Client: The target is an XRE family transcriptional regulator from Enterobacterales.

Target sequence: MDGHTSPARFLAYLLTEHDISVTQLCDRCGLDSDIARAFLAGRLPVTQTLAEQLGTVFHTPGFWLTRQALWMRTESDADAPAGGDGTPPC

Starting minibinder sequence: SSLYKLKKALDEVYRALLKGDPSKEELAELRKKLINRVKAVINSKKSSPIDKRFAREVLKIVNENPFGSEKMLEKLVSLQSKYMPPPQ

The predicted pose of the binder on its target:
Amino acid sequence: MDGHTSPARFLAYLLTEHDISVTQLCDRCGLDSDIARAFLAGRLPVTQTLAEQLGTVFHTPGFWLTRQALWMRTESDADAPAGGDGTPPC
Amino acid sequence: SSLYKLKKALDEVYRALLKGDPSKEELAELRKKLINRVKAVINSKKSSPIDKRFAREVLKIVNENPFGSEKMLEKLVSLQSKYMPPPQ
């Protein structure tokens, strides 16, 4: 998985690779399960709070924020696919 | 551990660049710190071969790109995404 997939898709990949459920993730980092599910569905960006929470389990908070920023720049620089304001390109 | 300190130095770089344009002095200090942490990982007998390879790749990216450039950032994030440490 390269550094240009959406943060949501990357988290899903990490959960699968490490055999960690959404419930286990939420328990480990104090994340609301509804927020986790919304994020994994691509409905929420990496916020400061979410980056801090994810960074307690995977990598660091700055890593998550940077993936978000690069993902948004990719959408900003690419041909205008639908949903260009923080929604992953499809 | 030396790996933990390297990851923390990377996090400082990411956070500084996200906030905006750090000064030339801030960039130089961040670069110096990051390189020192890379060398600590490479030179430590406690570092695994995978950790040493990660550190060498970080050094390569830092040396091949203007420090703080978007290209450097993209390459560092891509490298770190492929480096699969156990969950904390």
């Amino acid at each position: 998985m390269d550094g240009h997939t959406s943060p949501a898709r990357f988290l899903a990949y990490l959960l699968t690779e490490h055999d960690i459920s959404v419930t286990q993730l939420c328990d480990r980092c104090g994340l609301d399960s509804d927020i986790a599910r919304a994020f994994l569905a691509g409905r929420l960006p990496v916020t400061q709070t979410l980056a801090e929470q994810l960074g307690t389990v995977f990598h660091t908070p700055g890593f998550w924020l940077t993936r978000q920023a690069l993902w948004m720049r990719t959408e900003s620089d690419a041909d205008a696919p639908a949903g260009g304001d923080g929604t992953p390109p499809c | 551990s030396s790996l933990y300190k390297l990851k923390k130095a990377l996090d400082e770089v990411y956070r500084a660049l996200l906030k905006g344009d750090p000064s030339k002095e801030e960039l130089a200090e961040l670069r110096k710190k990051l390189i020192n942490r890379v060398k600590a990982v490479i030179n430590s007998k406690k570092s695994s071969p995978i950790d040493k390879r990660f550190a060498r790749e970080v050094l390569k990216i830092v040396n091949e790109n203007p420090f703080g450039s978007e290209k450097m950032l993209e390459k560092l994030v891509s490298l770190q995404s492929k480096y699969m440490p156990p969950p904390q």

Consultant: The structures and binding effects discussed here all come from prediction, not measurement.

Client: Binder E70, in helix 4, forms a salt bridge with target R73. Is E70Q a gain-of-affinity swap?

Consultant: Yes, predicted affinity improves, and this mutant becomes the best design so far. Q70 rests against R73 without the salt bridge. A charge seems unnecessary here, though the contacts don't explain the gain.

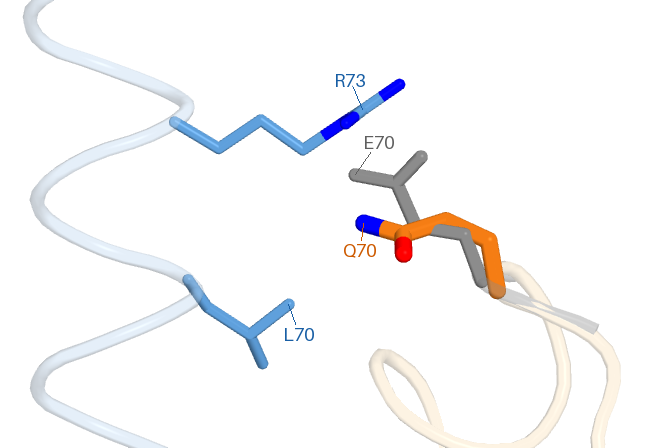
E70Q beside target L70 and R73, with the old side chain gray, the new one orange and target residues blue. The close-ups each come from a single predicted structure, whose polar contacts are dashed; the text goes by what most predictions agree on, which may be fewer bonds.

Client: Binder R15 pairs with target E52 and touches P61, binder E74 lies against target L70, and binder P87 sits on target H18, I20 and F58. Is R15M/E74G/P87G likely to reinforce the interaction?

Consultant: No, it is predicted to undermine it. M15 trades the salt bridge for contact with target G62 and L65, while both glycines only graze the target. Lost packing probably contributes, but no single swap can be blamed.

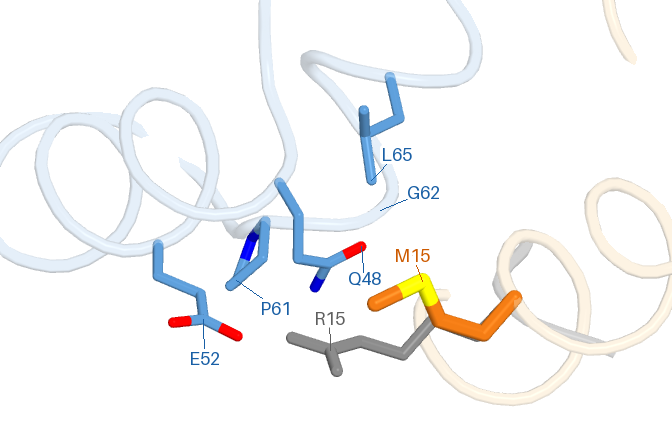
R15M with target Q48, E52, P61, G62 and L65.

Client: Binder S78 has no steady contact, Q80 lies against target H59 and F63, and binder P85 grazes target H18. Does S78D/Q80I/P85I make a better or a worse binder?

Consultant: A far worse one, by prediction. D78 hydrogen-bonds to the backbone of target G3, and both isoleucines keep the old partners, but binder M84 loses target H18 and binder Q88 stops packing against target V57. The binder's tail may be displaced.

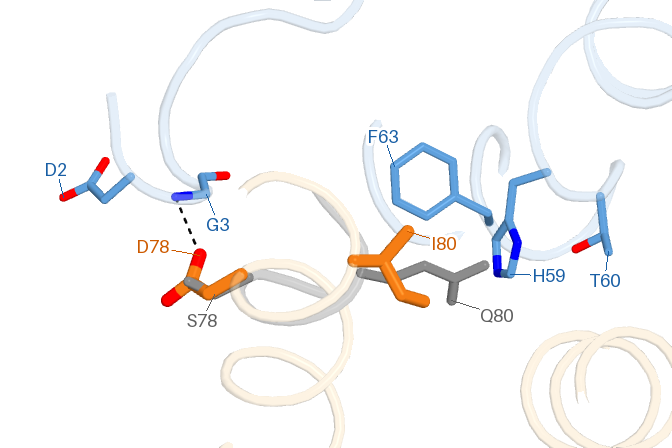
Q80I and S78D with target D2, G3, H59, T60 and F63.

Client: Suppose R15K/Q80E/P85V were present, changing those same Q80 and P85 side chains and the arginine paired with target E52. Would this be a poorer binder?

Consultant: No, it is predicted to be about as good, and it isn't carried forward. K15 only brushes target P61 and G62, E80 keeps target F63, and V85 grazes target H18. The salt bridge to E52 appears dispensable in this combination.

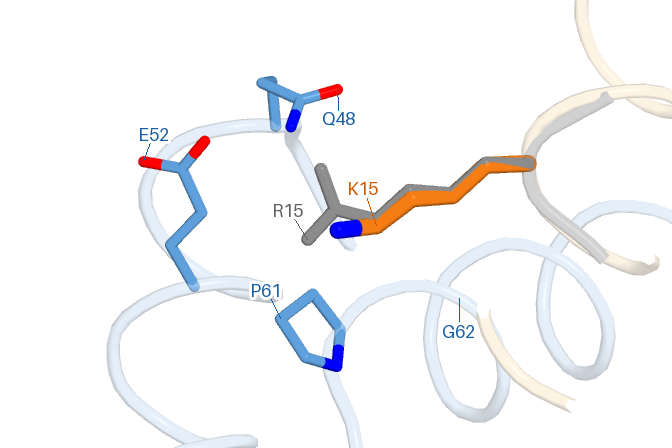
R15K with target Q48, E52, P61 and G62.

Client: Is Q80Y alone, at the binder position facing target H59 and F63, a favourable change?

Consultant: No, it is computed to be strongly unfavourable. Y80 keeps both partners, but binder S81 loses its hydrogen bond to target R67, and binder Q70 leaves target R73. The large ring may fit only by shifting helix 4.

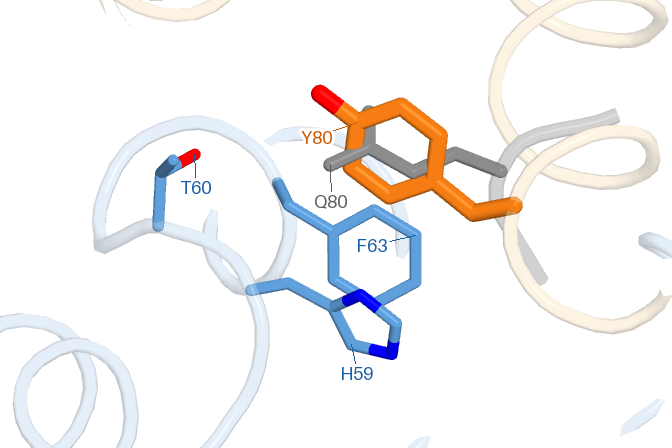
Q80Y with target H59, T60 and F63.

Client: In the binder's tail, P87 nestles against target H18, I20 and F58. Can P87S be regarded as beneficial?

Consultant: No, it is predicted to be detrimental. S87 makes no lasting contact. That largely nonpolar patch probably suits a proline ring better than a small polar side chain, and proline may also steady the tail.

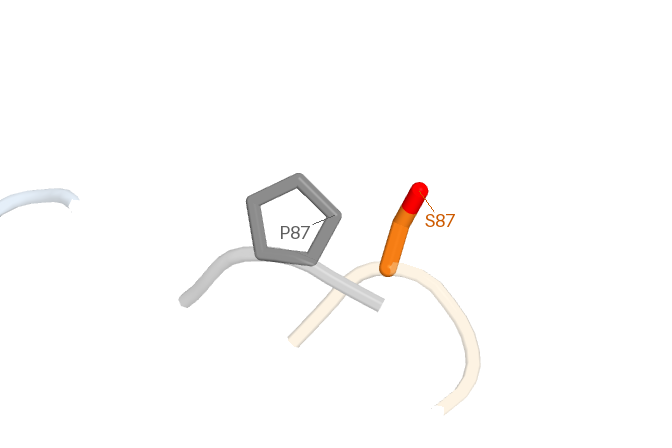
P87S, with the old binder laid onto the new pose and no target residue close enough to draw.

Client: Binder P49, in helix 3, has no steady contact, and Q80 meets target H59 and F63. Binder S81 touches target F10 and hydrogen-bonds to target R67. Does P49K/Q80E/S81G gain affinity?

Consultant: No, modelled affinity falls. K49 finds no partner, E80 keeps F63, and G81 only skims the target. Since Q80E is tolerated in another combination, losing the serine hydroxyl or loosening the helix with glycine is a plausible cause, though not an isolated one.

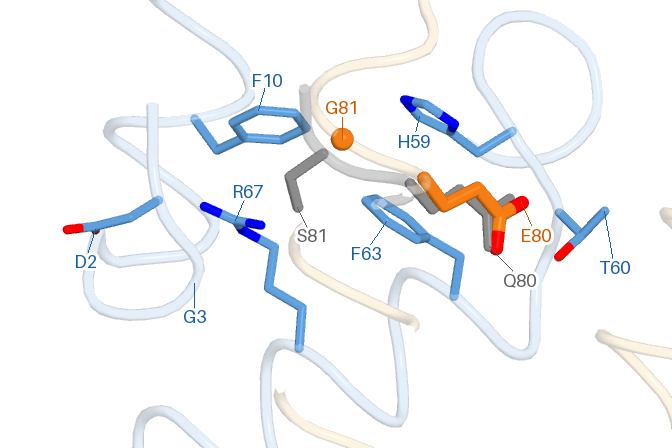
S81G and Q80E with target D2, G3, F10, H59, T60, F63 and R67.

Client: Binder Q70 rests against target R73. Is Q70I likely to reinforce the interaction?

Consultant: No, it is expected to leave it as is, so glutamine stays. I70 also lies against R73, suggesting that either uncharged side chain can supply this packing.

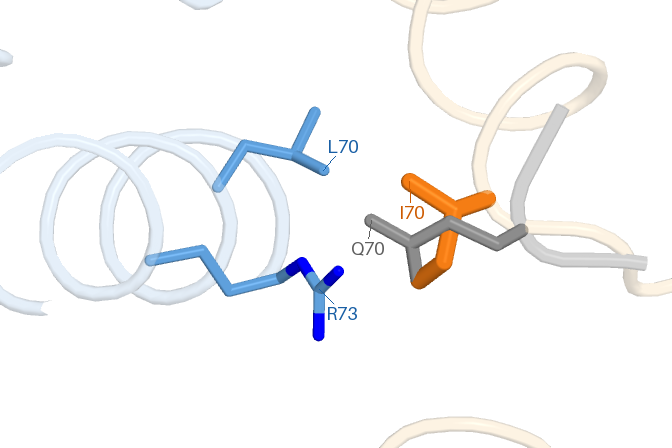
Q70I with target L70 and R73.

Client: Binder Y4, in helix 1, has no steady target contact. Does Y4R make the binder better or worse?

Consultant: Neither; predicted binding stays comparable, and tyrosine is kept. R4 finds no partner either, which probably explains why this design is indifferent to the swap.

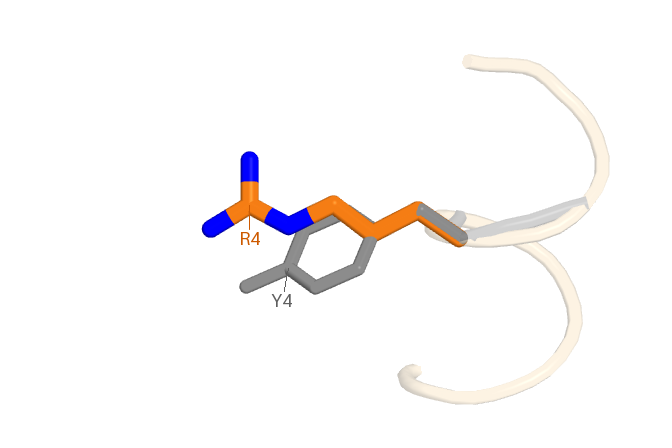
Y4R, with no target residue close enough to draw.

Client: Binder S81 meets target F10 and R67, binder Y83 grazes target H59, and binder M84 lies against target Y13, L14, E17 and H18. With S81L/Y83I/M84I, would the binder be poorer?

Consultant: Yes, poorer in the prediction. L81 touches target F10, F63 and R67 but cannot make serine's hydrogen bond. I83 makes only glancing contact, and I84 loses L14. The missing hydroxyl or isoleucine's shorter reach compared with methionine could each matter.

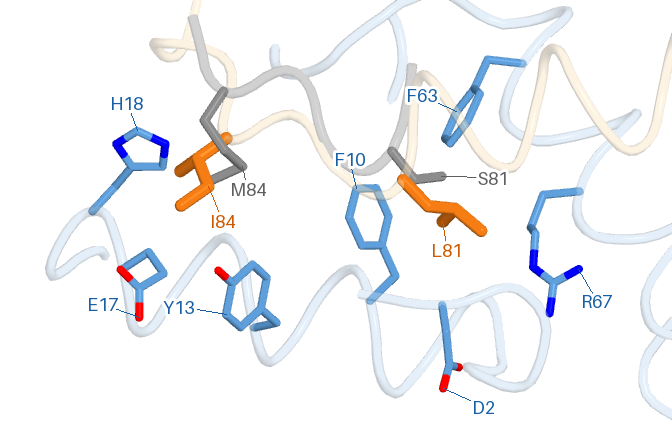
S81L and M84I with target D2, F10, Y13, E17, H18, F63 and R67.

Client: Binder K5, in helix 1, makes no lasting contact with the target. Is K5M favourable for binding?

Consultant: It is predicted to be neutral, and lysine stays. M5 doesn't engage the target either, so its nonpolar side chain presumably has nothing to bury against.

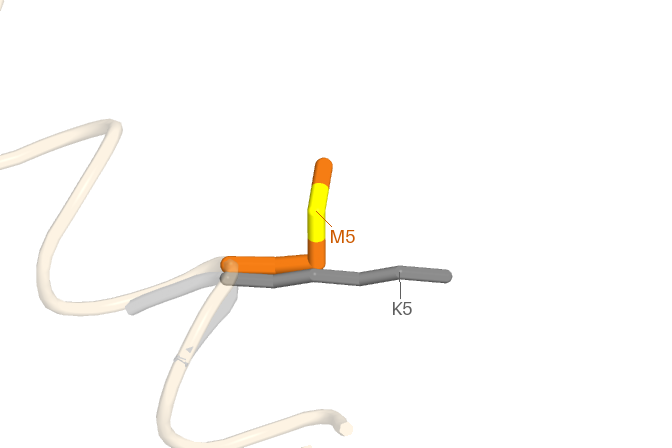
K5M, with no target residue close enough to draw.

Client: Binder K7 grazes target T60, binder K8 has no steady contact, and Q80 sits against target H59 and F63. Can K7P/K8L/Q80H be regarded as beneficial?

Consultant: Yes, it is predicted to be beneficial, and these swaps join E70Q in the best design so far. H80 keeps F63 and hydrogen-bonds to the backbone of H59, while P7 and L8 only brush the target. Binder Y4 now rests on H59, and binder V77 and S81 reach F63. Histidine's compact, polar ring may suit this spot, and proline may reposition the start of helix 1, but the credit can't be divided.

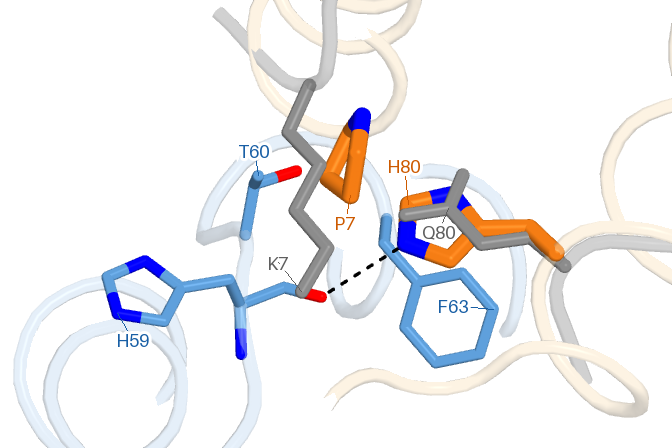
Q80H and K7P with target H59, T60 and F63.

Client: Binder Y4 now touches target H59, binder K32 in helix 2 has no steady contact, and P87 sits on target H18, I20 and F58. Is Y4R/K32R/P87S a gain-of-affinity mutant?

Consultant: No, it reduces predicted affinity. None of the new side chains holds a target contact. Giving up the tyrosine and proline packing is the likely cost, consistent with P87S alone.

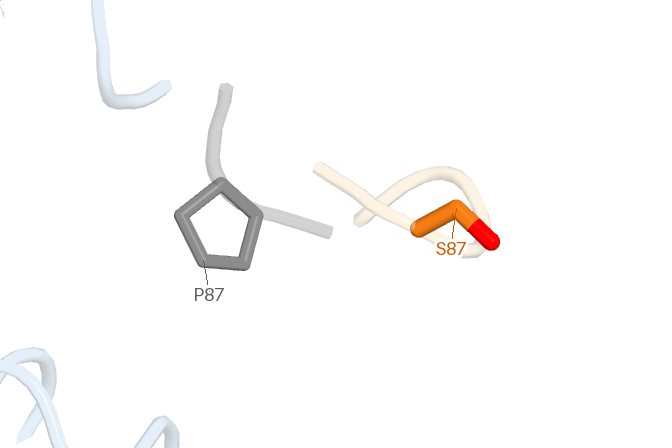
P87S, shown with the old binder overlaid on the new pose and no target residue near enough to draw.

Client: Binder P85 only grazes target H59 in this design. Is P85I likely to reinforce the interaction?

Consultant: No, it is expected to undermine it severely. I85 has no steady contact, binder Y4 leaves H59, binder H80 loses its hydrogen bond to that residue, and binder M84 loses target F58. Proline probably shapes the tail for its neighbours. Still, P85V is tolerated in an earlier combination, so side-chain size or context may matter.

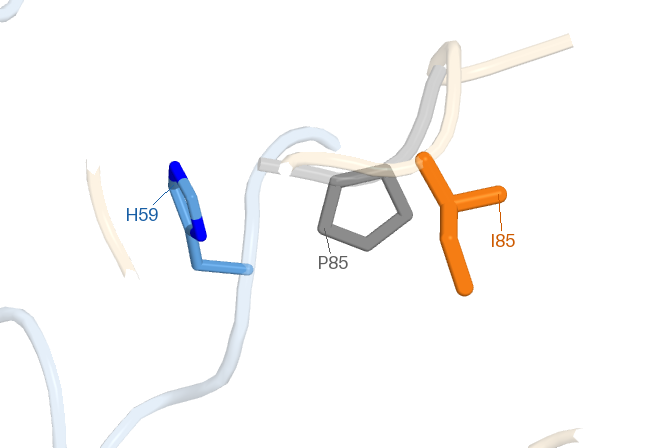
P85I with target H59.

Client: With binder Y4 resting on target H59, does Y4R alone make a better or a worse binder?

Consultant: A far worse one, by prediction. R4 only skims H59, binder H80's hydrogen bonding to H59 rearranges, and binder M84 loses target F58 and F63. The earlier neutral swap probably hurts now because the ring has a contact to lose. The contacts don't explain why Y4R/K32R/P87S suffers less.

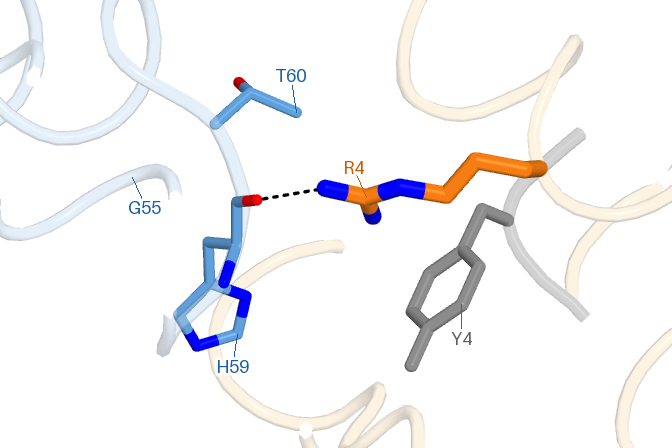
Y4R with target G55, H59 and T60.

Client: Binder Q70 now hydrogen-bonds to target R73, binder S78 brushes target D2 and G3, and binder S81 touches target F10 and F63 while bonding to R67. Suppose Q70A/S78E/S81P were present. Would binding be poorer?

Consultant: Yes, predicted binding is far poorer. A70 keeps only packing against R73, E78 has no steady partner, and P81 meets target H59 and F63 without bonding to R67. Lost hydrogen bonds and a proline distorting helix 4 could both contribute.

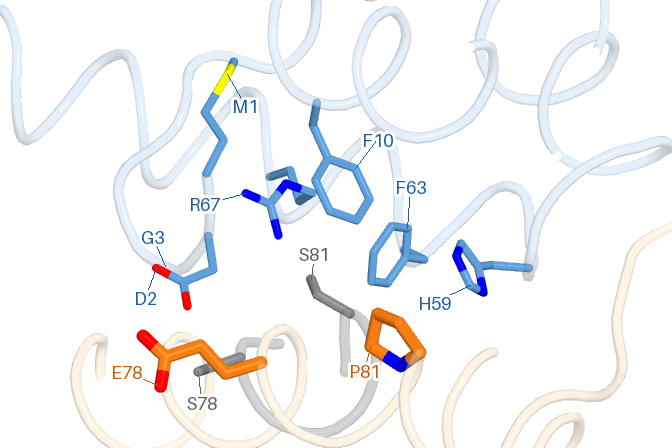
S81P and S78E with target M1, D2, G3, F10, H59, F63 and R67.

Client: Which design is best overall?

Consultant: The one carrying K7P/K8L/E70Q/Q80H. It is predicted to bind far better than the start, with a confidently modelled interface.

Final sequence: SSLYKLPLALDEVYRALLKGDPSKEELAELRKKLINRVKAVINSKKSSPIDKRFAREVLKIVNENPFGSQKMLEKLVSLHSKYMPPPQ

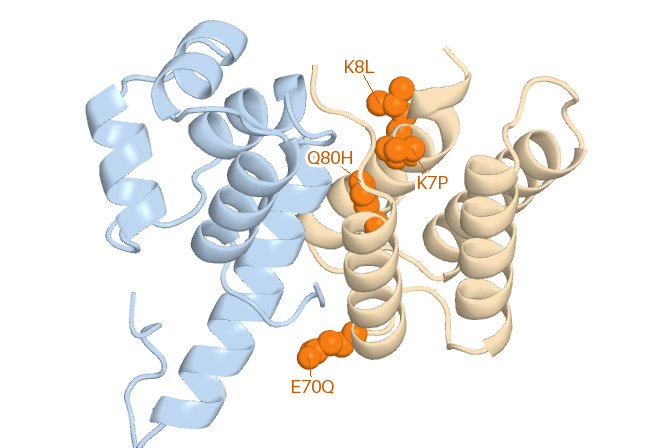
The whole final complex, with the target pale blue, the binder pale orange and side chains that differ from the start as orange spheres.

Client: What does this target want from a binder?

Consultant: The predictions favour two helices and a tail gathered around target H59 and F63. In binder helix 1, aromatic Y4 rests on target H59, D11 hydrogen-bonds to target T60 and the G62 backbone, Y14 covers target G62, F63 and T66, and nonpolar L18 meets target L65. In helix 4, V77 lies against target F63, T66, R67 and L70. Of these binder residues, only Y4 is probed by swaps.

Helix 4 also does best with an uncharged side chain at 70, glutamine or isoleucine, against target R73. The favoured design has histidine at 80, alongside P7 and L8, and a small hydrogen-bonding serine at 81 for target R67. In the tail, flexible M84 reaches target F10, L14, F58 and F63, P85 probably sets the shape, P87 covers target H18, I20 and F58, and Q88 hydrogen-bonds to target V57 and H59.

The predictions argue against tyrosine at binder position 80, isoleucine at 85, serine at 87, and arginine at 4 once the tyrosine there engages the target. Every mutant replacing S81 also fares worse, though always with other swaps present.